Researcher: The target is a Stress-response A/B barrel domain-containing protein.
Target sequence: MNIYTIYAELAEGVKDKEFVEKITEYFNTLPQLHAFRITRMKLGFRSADLGEWRIDMEFKTMQDLDDAMDRVLYAKDTMQAHIGFAKLVDADSLDHFLYRDWPDEV
Starting antibody Fv, heavy chain (H:) then light chain (L:), each numbered sequentially: VH: QVQLVQSGAEMKKPGASVKVSCKASGYDFTDHDIHWVRQAPGQGLEWMGWIDPDNGNTNYAQKFQDWVTMTRDTSINTAYMELRLRSDDTAVYYCARALYLFDFETLGDWGQGTLVTVSS VL: DIQMTQSPSFLSASVGDRVTITCRASQGRSNYLAWYQQKPGKAPKLLIYALFFLQRGVPSRFGGSGSGTEFTLTISSLQPEDFATYYCQQYRKRLFTFGPGTKVEIK

The predicted pose of the binder on its target:
Amino acid sequence: MNIYTIYAELAEGVKDKEFVEKITEYFNTLPQLHAFRITRMKLGFRSADLGEWRIDMEFKTMQDLDDAMDRVLYAKDTMQAHIGFAKLVDADSLDHFLYRDWPDEV
Amino acid sequence: QVQLVQSGAEMKKPGASVKVSCKASGYDFTDHDIHWVRQAPGQGLEWMGWIDPDNGNTNYAQKFQDWVTMTRDTSINTAYMELRLRSDDTAVYYCARALYLFDFETLGDWGQGTLVTVSS
Amino acid sequence: DIQMTQSPSFLSASVGDRVTITCRASQGRSNYLAWYQQKPGKAPKLLIYALFFLQRGVPSRFGGSGSGTEFTLTISSLQPEDFATYYCQQYRKRLFTFGPGTKVEIK
Repeated sequence: MNIYTIYAELAEGVKDKEFVEKITEYFNTLPQLHAFRITRMKLGFRSADLGEWRIDMEFKTMQDLDDAMDRVLYAKDTMQAHIGFAKLVDADSLDHFLYRDWPDEV
Repeated sequence: QVQLVQSGAEMKKPGASVKVSCKASGYDFTDHDIHWVRQAPGQGLEWMGWIDPDNGNTNYAQKFQDWVTMTRDTSINTAYMELRLRSDDTAVYYCARALYLFDFETLGDWGQGTLVTVSS
Repeated sequence: DIQMTQSPSFLSASVGDRVTITCRASQGRSNYLAWYQQKPGKAPKLLIYALFFLQRGVPSRFGGSGSGTEFTLTISSLQPEDFATYYCQQYRKRLFTFGPGTKVEIK
């Protein structure tokens, strides 16, 4: 499994429900998306300065992830849904990670 | 397919202005910012600014703030860059279409470039 | 403003070599970096966006990586058509910044 993870803070004045609704609209435009999880940080020990919100997006293959990102760039429905949730986050807070399963495939 | 077709080469004197056009096709013109990037002969790429064609809002690099004007005409899907020229403004001027990921923009589609030559 | 450097400024390599180009930003917390290829007399071409995603039609021999302020473009097996200048670009706080470029010549 390939897991694309975003950490973010919400922009000033944005309500939790609005963000969850908008990002869910975005998820619904992605046929390549296998699963997602939305979580909020309880406690951070290492002072990593990551945003409170964690969004995990699971893709079965790297091709699925590449195809999903291509939809973000070029498909009007996905592009507009992506803009719809992205404007609700504090841009300076965003951190992105791609995780892979352990052990590595050969 | 997305195309950005720019106006032809220009030869100008210092103190003149040049207006380069960039005609877009193959997409909804108002959905994507247009960026302008220049390249002096033998030099690297230099970002000049962008225009939002939906509302006409602009953001210029500080170096160009009082020298460049970016406009558009949505009836003909065309962006314009006008520059008040100095002797060191000889360059190829590119328009490029923004692509979006989160709050990030990248330049996925480029015009062919317009050579502007400034000679004394 | 963010200042960008690239190393090396120039490299010469053989077909089949693994080539690595480094881009360094003066500031950065996010991985909003793109790589462009430019051949002589042509417009730049987007290769990699958001650090490591390949643009449409880009061969899989190209890869991007990095974090913080240091980023790399790798060509796993250099081909004759890879002769070009490569630019990194960062977008942060509404500003675009290009690196100065790395010229790759094929021996």
Every structure and every binding effect discussed here is computed; none is measured. The first candidate carries two edits, H:L101N in CDR-H3 and L:R29K in CDR-L1. Which way does binding to the target move?

Modeller: Binding is predicted to deteriorate, by a large margin, so the working design stays as it is. In that design, H:Leu101 only grazes the target's Met69, Val72 and His82. L:Arg29 does more: it forms a salt bridge with the target's Asp95 and hydrogen-bonds to the backbone of Asp49, Asp92 and Ser93. With both edits in place, neither new side chain settles into a position the model trusts. Asparagine is polar where leucine is greasy, which may hurt, but the pair can't be split into separate effects.

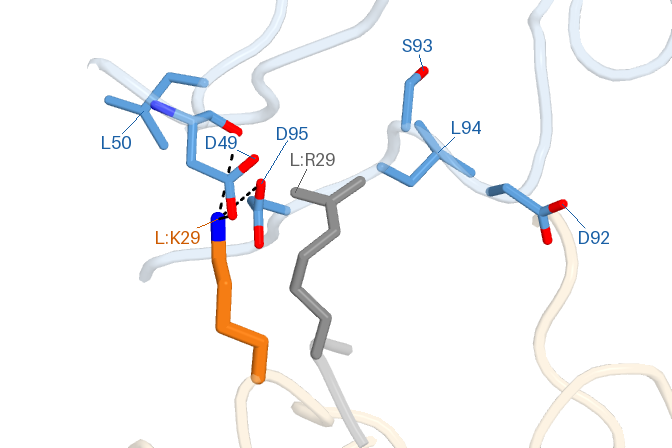
L:R29K in close-up, with the old side chain gray, the new one orange and the target's residues, including Asp49, Ser93 and Asp95, blue. Only one of the repeated predictions is pictured each time, with dashes for its possible hydrogen bonds; the discussion ignores those that don't recur across predictions.

Researcher: Next is H:D31N, in CDR-H1. How would binding shift if the binder took it on?

Modeller: It would probably weaken, so the edit is not kept. H:Asp31 pairs its negative charge with the target's Lys76 and also rests against Met79, both on a helix. H:Asn31 keeps no lasting contact with either, and the neighboring H:Asp28 loses its own salt bridge with Lys76. H:Asp103 picks up some packing on Leu94. A likely reason is that asparagine offers neither a charge for the lysine nor a greasy surface for the methionine.

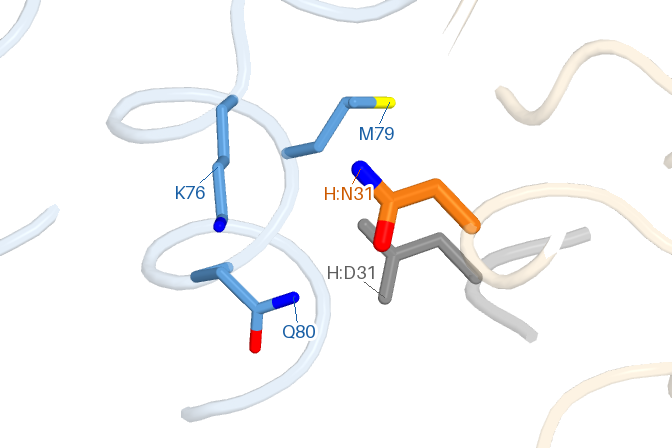
H:D31N beside the target's Lys76, Met79 and Gln80.

Researcher: On the light chain, L:Q55H sits in CDR-L2. What happens to affinity for the target?

Modeller: Affinity is predicted to rise, and L:His55 joins the working design. L:Gln55 makes a hydrogen bond to the target's Tyr74. The histidine keeps that bond and also packs against the tyrosine, probably because its aromatic ring suits an aromatic neighbor. The gain comes despite two losses elsewhere: the backbone hydrogen bond from H:Phe102 to His82, and the one between L:Tyr32 and His96.

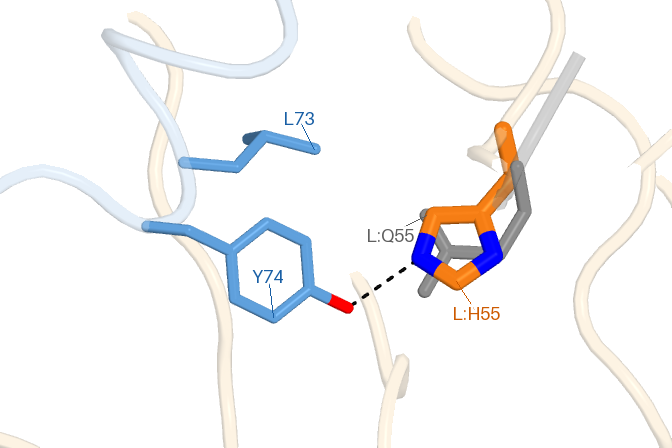
L:Q55H next to the target's Leu73 and Tyr74.

Researcher: The next candidate pairs two CDR-H3 edits, H:L99I and H:G108I. Is binding to the target enhanced?

Modeller: No, it is predicted to be greatly diminished, and neither edit is carried forward. H:Leu99 packs on the target's Leu73 and Tyr74; H:Ile99 holds Leu73 but trades Tyr74 for Met79. H:Gly108 hardly meets Tyr74, while H:Ile108 packs on both Leu73 and Tyr74. H:Leu101 and H:Phe102 gain greasy contacts too, yet H:Phe102 gives up Leu94, and H:Asp28 and H:Asp31 lose their salt bridges with Lys76. One possibility is crowding, since isoleucine is far bulkier than glycine, but the contacts don't settle it or say which edit matters more.

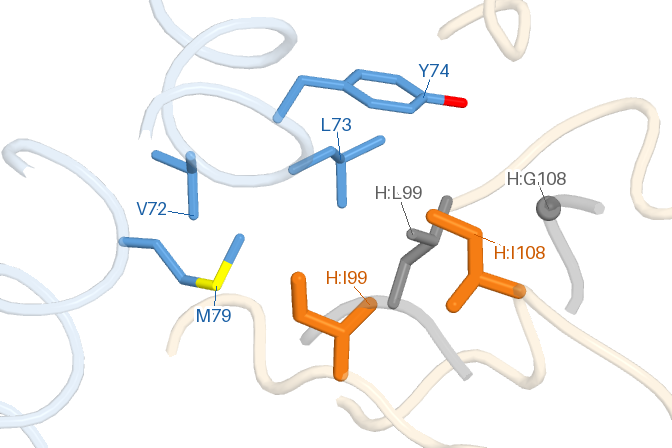
H:L99I and H:G108I near the target's Val72, Leu73, Tyr74 and Met79.

Researcher: L:Y49H changes a light-chain framework residue. Does binding rise?

Modeller: No, it is expected to fall sharply, so L:Tyr49 stays. The tyrosine packs on the target's Met69 and Leu73, and the histidine keeps only Leu73. The whole binder also shifts on the target: H:Phe102 leaves Ile6, His82 and Phe85 for Tyr4 and Met69, and H:Leu101 moves onto Val72. Histidine is smaller and more polar than tyrosine, so it probably fills this greasy patch less well.

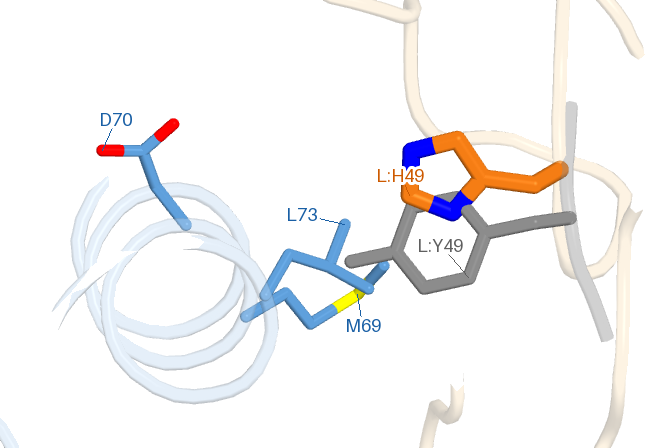
L:Y49H by the target's Met69, Asp70 and Leu73.

Researcher: Back in CDR-L2, would L:F53E hurt how this binder sticks to the target?

Modeller: Yes, it's predicted to hurt, and the working design is unchanged. L:Phe53 packs on the target's Tyr4, Leu65 and Met69. L:Glu53 retains only Met69 and brings its negative charge close to Asp66, which is also negative. Lost greasy contact and repulsion between like charges both plausibly contribute.

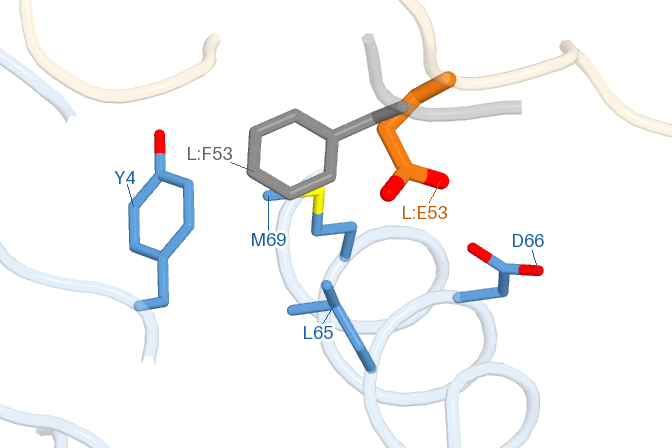
L:F53E among the target's Tyr4, Leu65, Asp66 and Met69.

Researcher: Another pair now: H:D103N in CDR-H3 and L:Y32F in CDR-L1. What is the direction of any change in binding?

Modeller: Binding is predicted to improve, and both edits enter the working design. H:Asp103 packs on the target's Ala91, and H:Asn103 makes only slight contact there. L:Tyr32, by this stage, just brushes Ala91 and Leu94, whereas L:Phe32 packs on Leu94 and His96. Nearby, L:Asn31 gains a hydrogen bond to Asp95 and another from its backbone to His96, while H:Phe102 gives up His96. The less polar phenylalanine may suit Leu94 better, but no candidate tests either edit alone, so the credit stays shared.

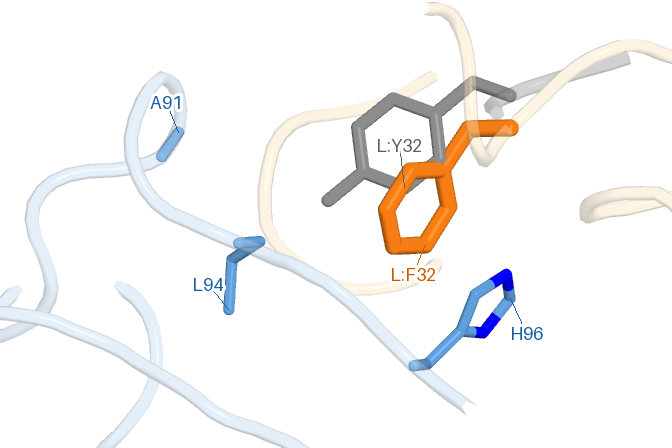
L:Y32F facing the target's Ala91, Leu94 and His96.

Researcher: What about H:H32Y, in CDR-H1? How would binding shift?

Modeller: It would probably not shift, and H:His32 is retained. The histidine packs on the target's Met79. The tyrosine does the same and adds a hydrogen bond to the backbone of Leu73. On the light chain, L:Arg29 gains a bond to the backbone of Leu94, while L:Asn31 stops packing on His96. The contacts don't show why the extra hydrogen bonds bring no predicted benefit.

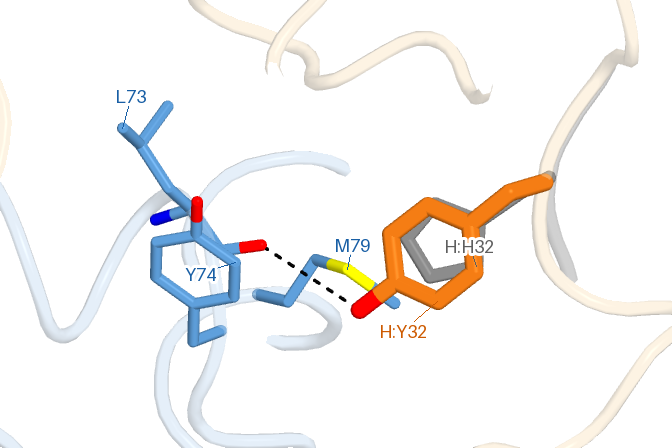
H:H32Y near the target's Leu73, Tyr74 and Met79.

Researcher: The next candidate combines H:G108Q in CDR-H3 with L:R29F in CDR-L1. What happens to affinity?

Modeller: Affinity is predicted to fall a long way, so both edits are dropped. H:Gln108 actually gains contact, packing on and hydrogen-bonding to the target's Tyr74. L:Phe29 finds no lasting partner where L:Arg29 has a salt bridge with Asp95. The binder's placement shifts as well: H:Asp28 and H:Asp31 lose Lys76, and H:Leu99 loses Tyr74, against small gains by H:Leu101 on Val72 and L:Phe53 on Asp66. Phenylalanine has no charge to offer Asp95, a plausible part of the drop, though the two edits aren't separated.

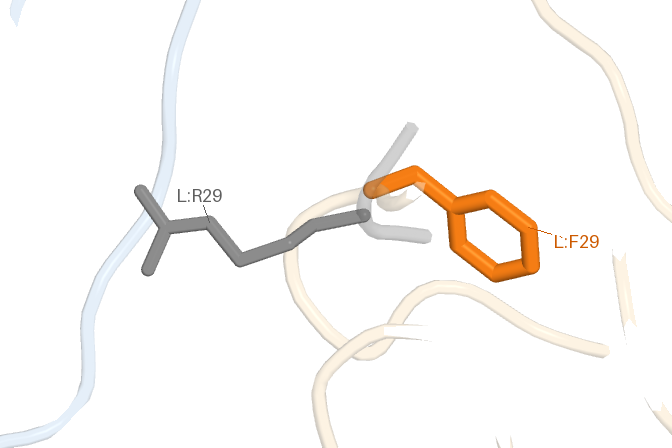
L:R29F, with the old binder laid onto the new pose and no target residue close enough to be drawn.

Researcher: H:L101F returns to position 101 in CDR-H3. Is binding to the target enhanced?

Modeller: Yes, it is predicted to be enhanced, and H:Phe101 enters the working design. H:Leu101 packs on the target's Met69 and His82. The phenylalanine keeps Met69, leaves His82 and adds Tyr4 and Val72. Its larger greasy surface probably suits this mostly greasy area. The only loss elsewhere is L:Asn31's packing on His96.

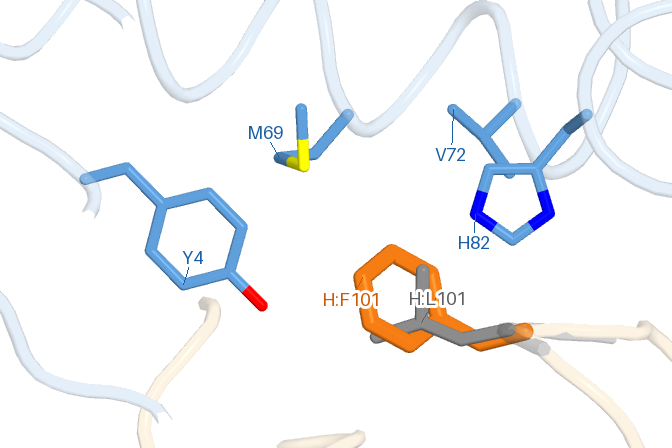
H:L101F against the target's Tyr4, Met69, Val72 and His82.

Researcher: And H:L99Y, also in CDR-H3: does binding rise?

Modeller: No, it is expected to fall, and H:Leu99 remains. On contacts alone this is surprising: H:Tyr99 still packs on the target's Leu73 and Tyr74, as the leucine does, and adds a hydrogen bond to Tyr74. The bulkier, more polar side chain may fit less comfortably, but nothing in the contacts shows that directly.

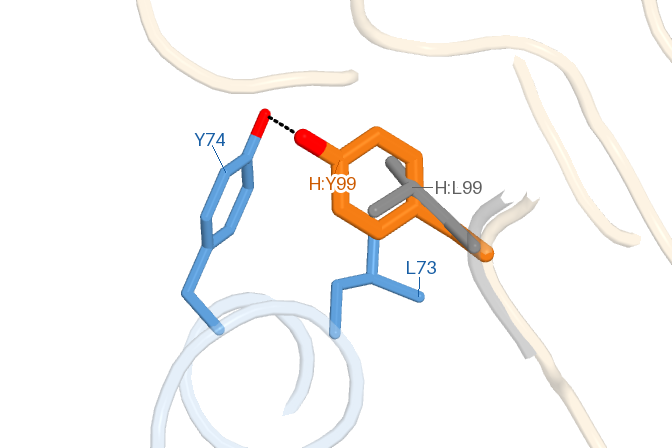
H:L99Y beside the target's Leu73 and Tyr74.

Researcher: Would L:L33A, in CDR-L1, hurt how this binder sticks to the target?

Modeller: No, likely no real effect, and the working design keeps L:Leu33. Neither the leucine nor the alanine has a lasting contact with the target, so a smaller side chain here probably has little at the interface to disturb.

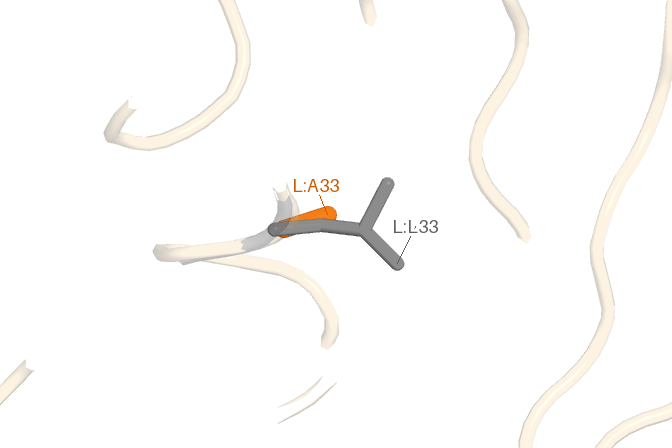
L:L33A, with no target residue close enough to be drawn.

Researcher: H:F102Y adds just a hydroxyl group to a CDR-H3 phenylalanine. Which way does binding go?

Modeller: Binding is predicted to deteriorate badly, so H:Phe102 stays. The phenylalanine packs on the target's Ile6, His82, Phe85, Ala86 and Leu94. The tyrosine keeps His82 and Phe85, loses Ile6, Ala86 and Leu94, and turns up against Tyr4 and His96. It gains a hydrogen bond to Tyr26 and one from its backbone to His82, and H:Phe101 adds Leu73. The likely problem is a polar group in a mostly greasy pocket, at a cost the new bonds don't repay.

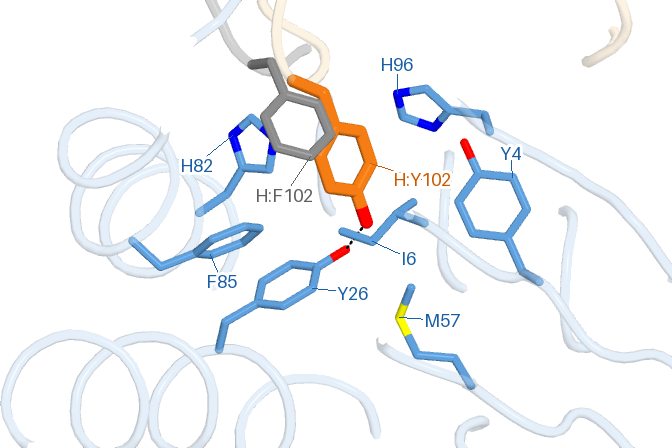
H:F102Y amid target residues including Ile6, Tyr26, His82 and Phe85.

Researcher: In CDR-H1, how would binding shift with H:F29L?

Modeller: It would probably not shift, and the edit is not adopted. Neither side chain has a lasting contact with the target. H:Asp28 does lose its salt bridge with Lys76, apparently without a noticeable penalty. Swapping one greasy residue for another away from the interface plausibly changes little.

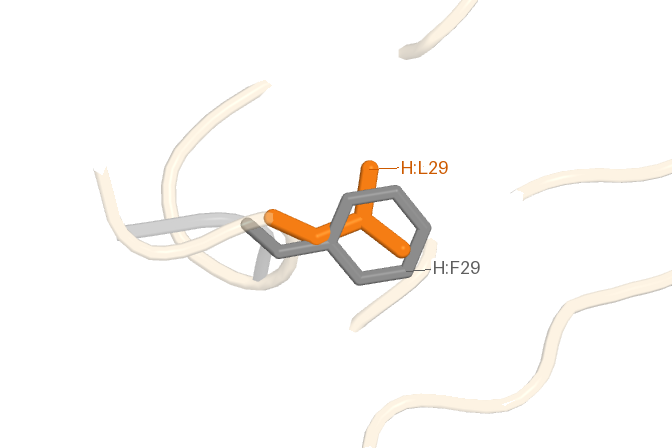
H:F29L, with no target residue close enough to be drawn.

Researcher: H:F102D puts a charge at position 102. What happens to affinity?

Modeller: Affinity is predicted to fall steeply, and the phenylalanine stays again. Of its five packing partners, H:Asp102 keeps only His82. H:Phe101 swaps Tyr4 for Leu73, L:Phe52 loses Phe97, and H:Asn103 gains a hydrogen bond to the backbone of Ala86. A small, charged side chain is probably a poor replacement for a large aromatic one among greasy neighbors.

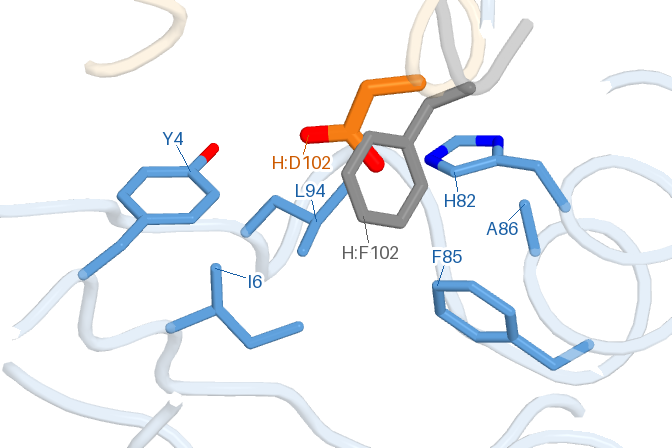
H:F102D in the pocket formed by target residues including Ile6, His82, Phe85 and Leu94.

Researcher: H:D31V revisits position 31 in CDR-H1. Is binding enhanced?

Modeller: No, it is predicted to be essentially unaltered, so H:Asp31 remains. The valine gives up the salt bridge with the target's Lys76 and touches Met79 only lightly; H:Asp28 loses its bridge to Lys76 too. H:D31N loses the same two bridges and is predicted to be worse, so the missing charge can't be the whole story. Valine's greasy character near Met79 may compensate, though the two edits are also judged in different working designs.

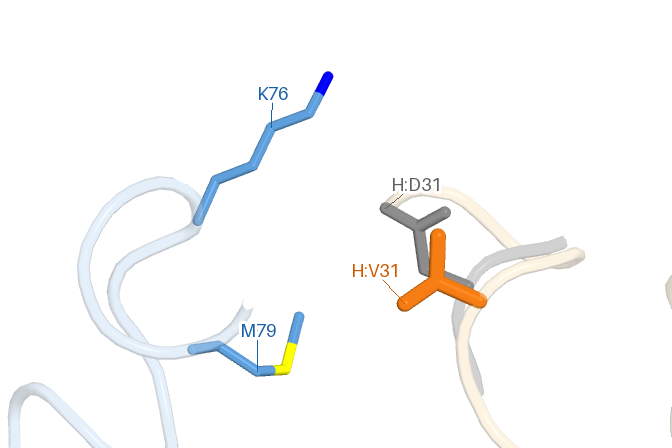
H:D31V near the target's Lys76 and Met79.

Researcher: With H:F101Y in CDR-H3, does binding rise?

Modeller: No, it is expected to stay flat, and H:Phe101 is kept. The tyrosine still packs on the target's Tyr4 and Val72, trades Met69 for His82, and gains a hydrogen bond to Tyr4. H:Phe102 also reaches Val89. The new polar contact may simply offset the lost greasy one.

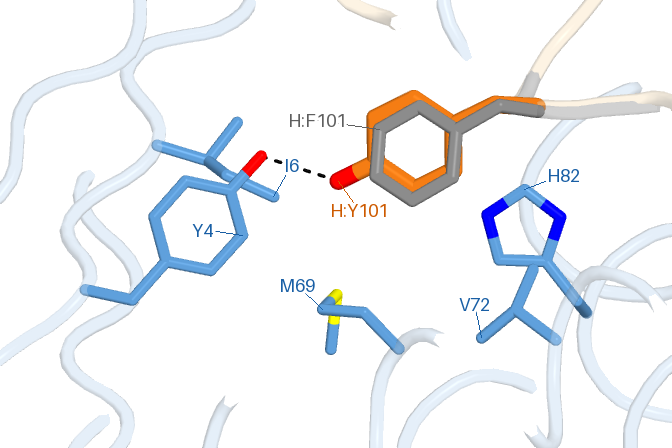
H:F101Y around the target's Tyr4, Met69, Val72 and His82.

Researcher: Where does that leave the working design?

Modeller: It is the best of all the candidates, predicted to bind far better than the start, and it carries H:L101F, H:D103N, L:Y32F and L:Q55H.
Final design: VH: QVQLVQSGAEMKKPGASVKVSCKASGYDFTDHDIHWVRQAPGQGLEWMGWIDPDNGNTNYAQKFQDWVTMTRDTSINTAYMELRLRSDDTAVYYCARALYFFNFETLGDWGQGTLVTVSS VL: DIQMTQSPSFLSASVGDRVTITCRASQGRSNFLAWYQQKPGKAPKLLIYALFFLHRGVPSRFGGSGSGTEFTLTISSLQPEDFATYYCQQYRKRLFTFGPGTKVEIK

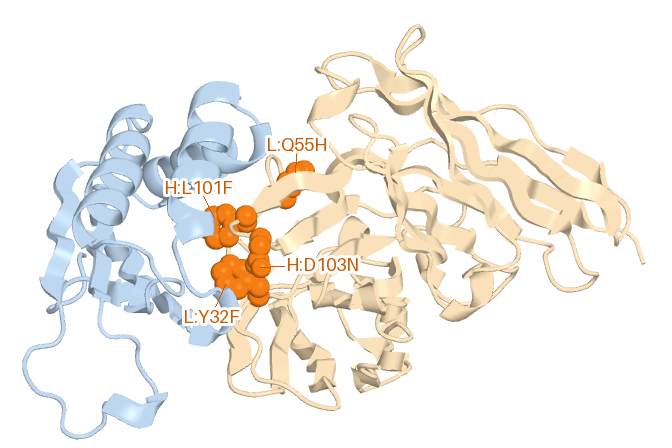
The whole final complex, target pale blue and binder pale orange, with the side chains that differ from the start as orange spheres.

Researcher: What, then, does this target want from a binder?

Modeller: The predictions favor a greasy, largely aromatic core with polar contacts around it. H:102 is the clearest case: phenylalanine suits the pocket around Ile6, Phe85, Ala86 and Leu94, and both tyrosine and aspartate cost a lot. At H:101, phenylalanine beats leucine, and tyrosine does equally well. H:99 favors leucine over tyrosine; isoleucine is tried only alongside another edit.

On the light chain, the predictions favor tyrosine at 49 and phenylalanine at 53, where an acid also sits too near Asp66. Histidine at 55 suits Tyr74. Phenylalanine at 32 looks favorable, but it arrives with H:D103N, so its own share is unknown.

Arginine at L:29 looks worth keeping opposite Asp95, and glycine at H:108 worth leaving alone. Both lessons are tentative, because every edit there is tested in a pair. At H:31 an acid can pair with Lys76, but valine does as well, so that charge seems useful rather than essential. The single swaps tried at H:29, H:32 and L:33 make little difference.

Above all, the predictions advise against putting polar or charged groups into the greasy pocket, and against counting contacts as proof: several candidates gain hydrogen bonds or packing and still come out no better, or worse.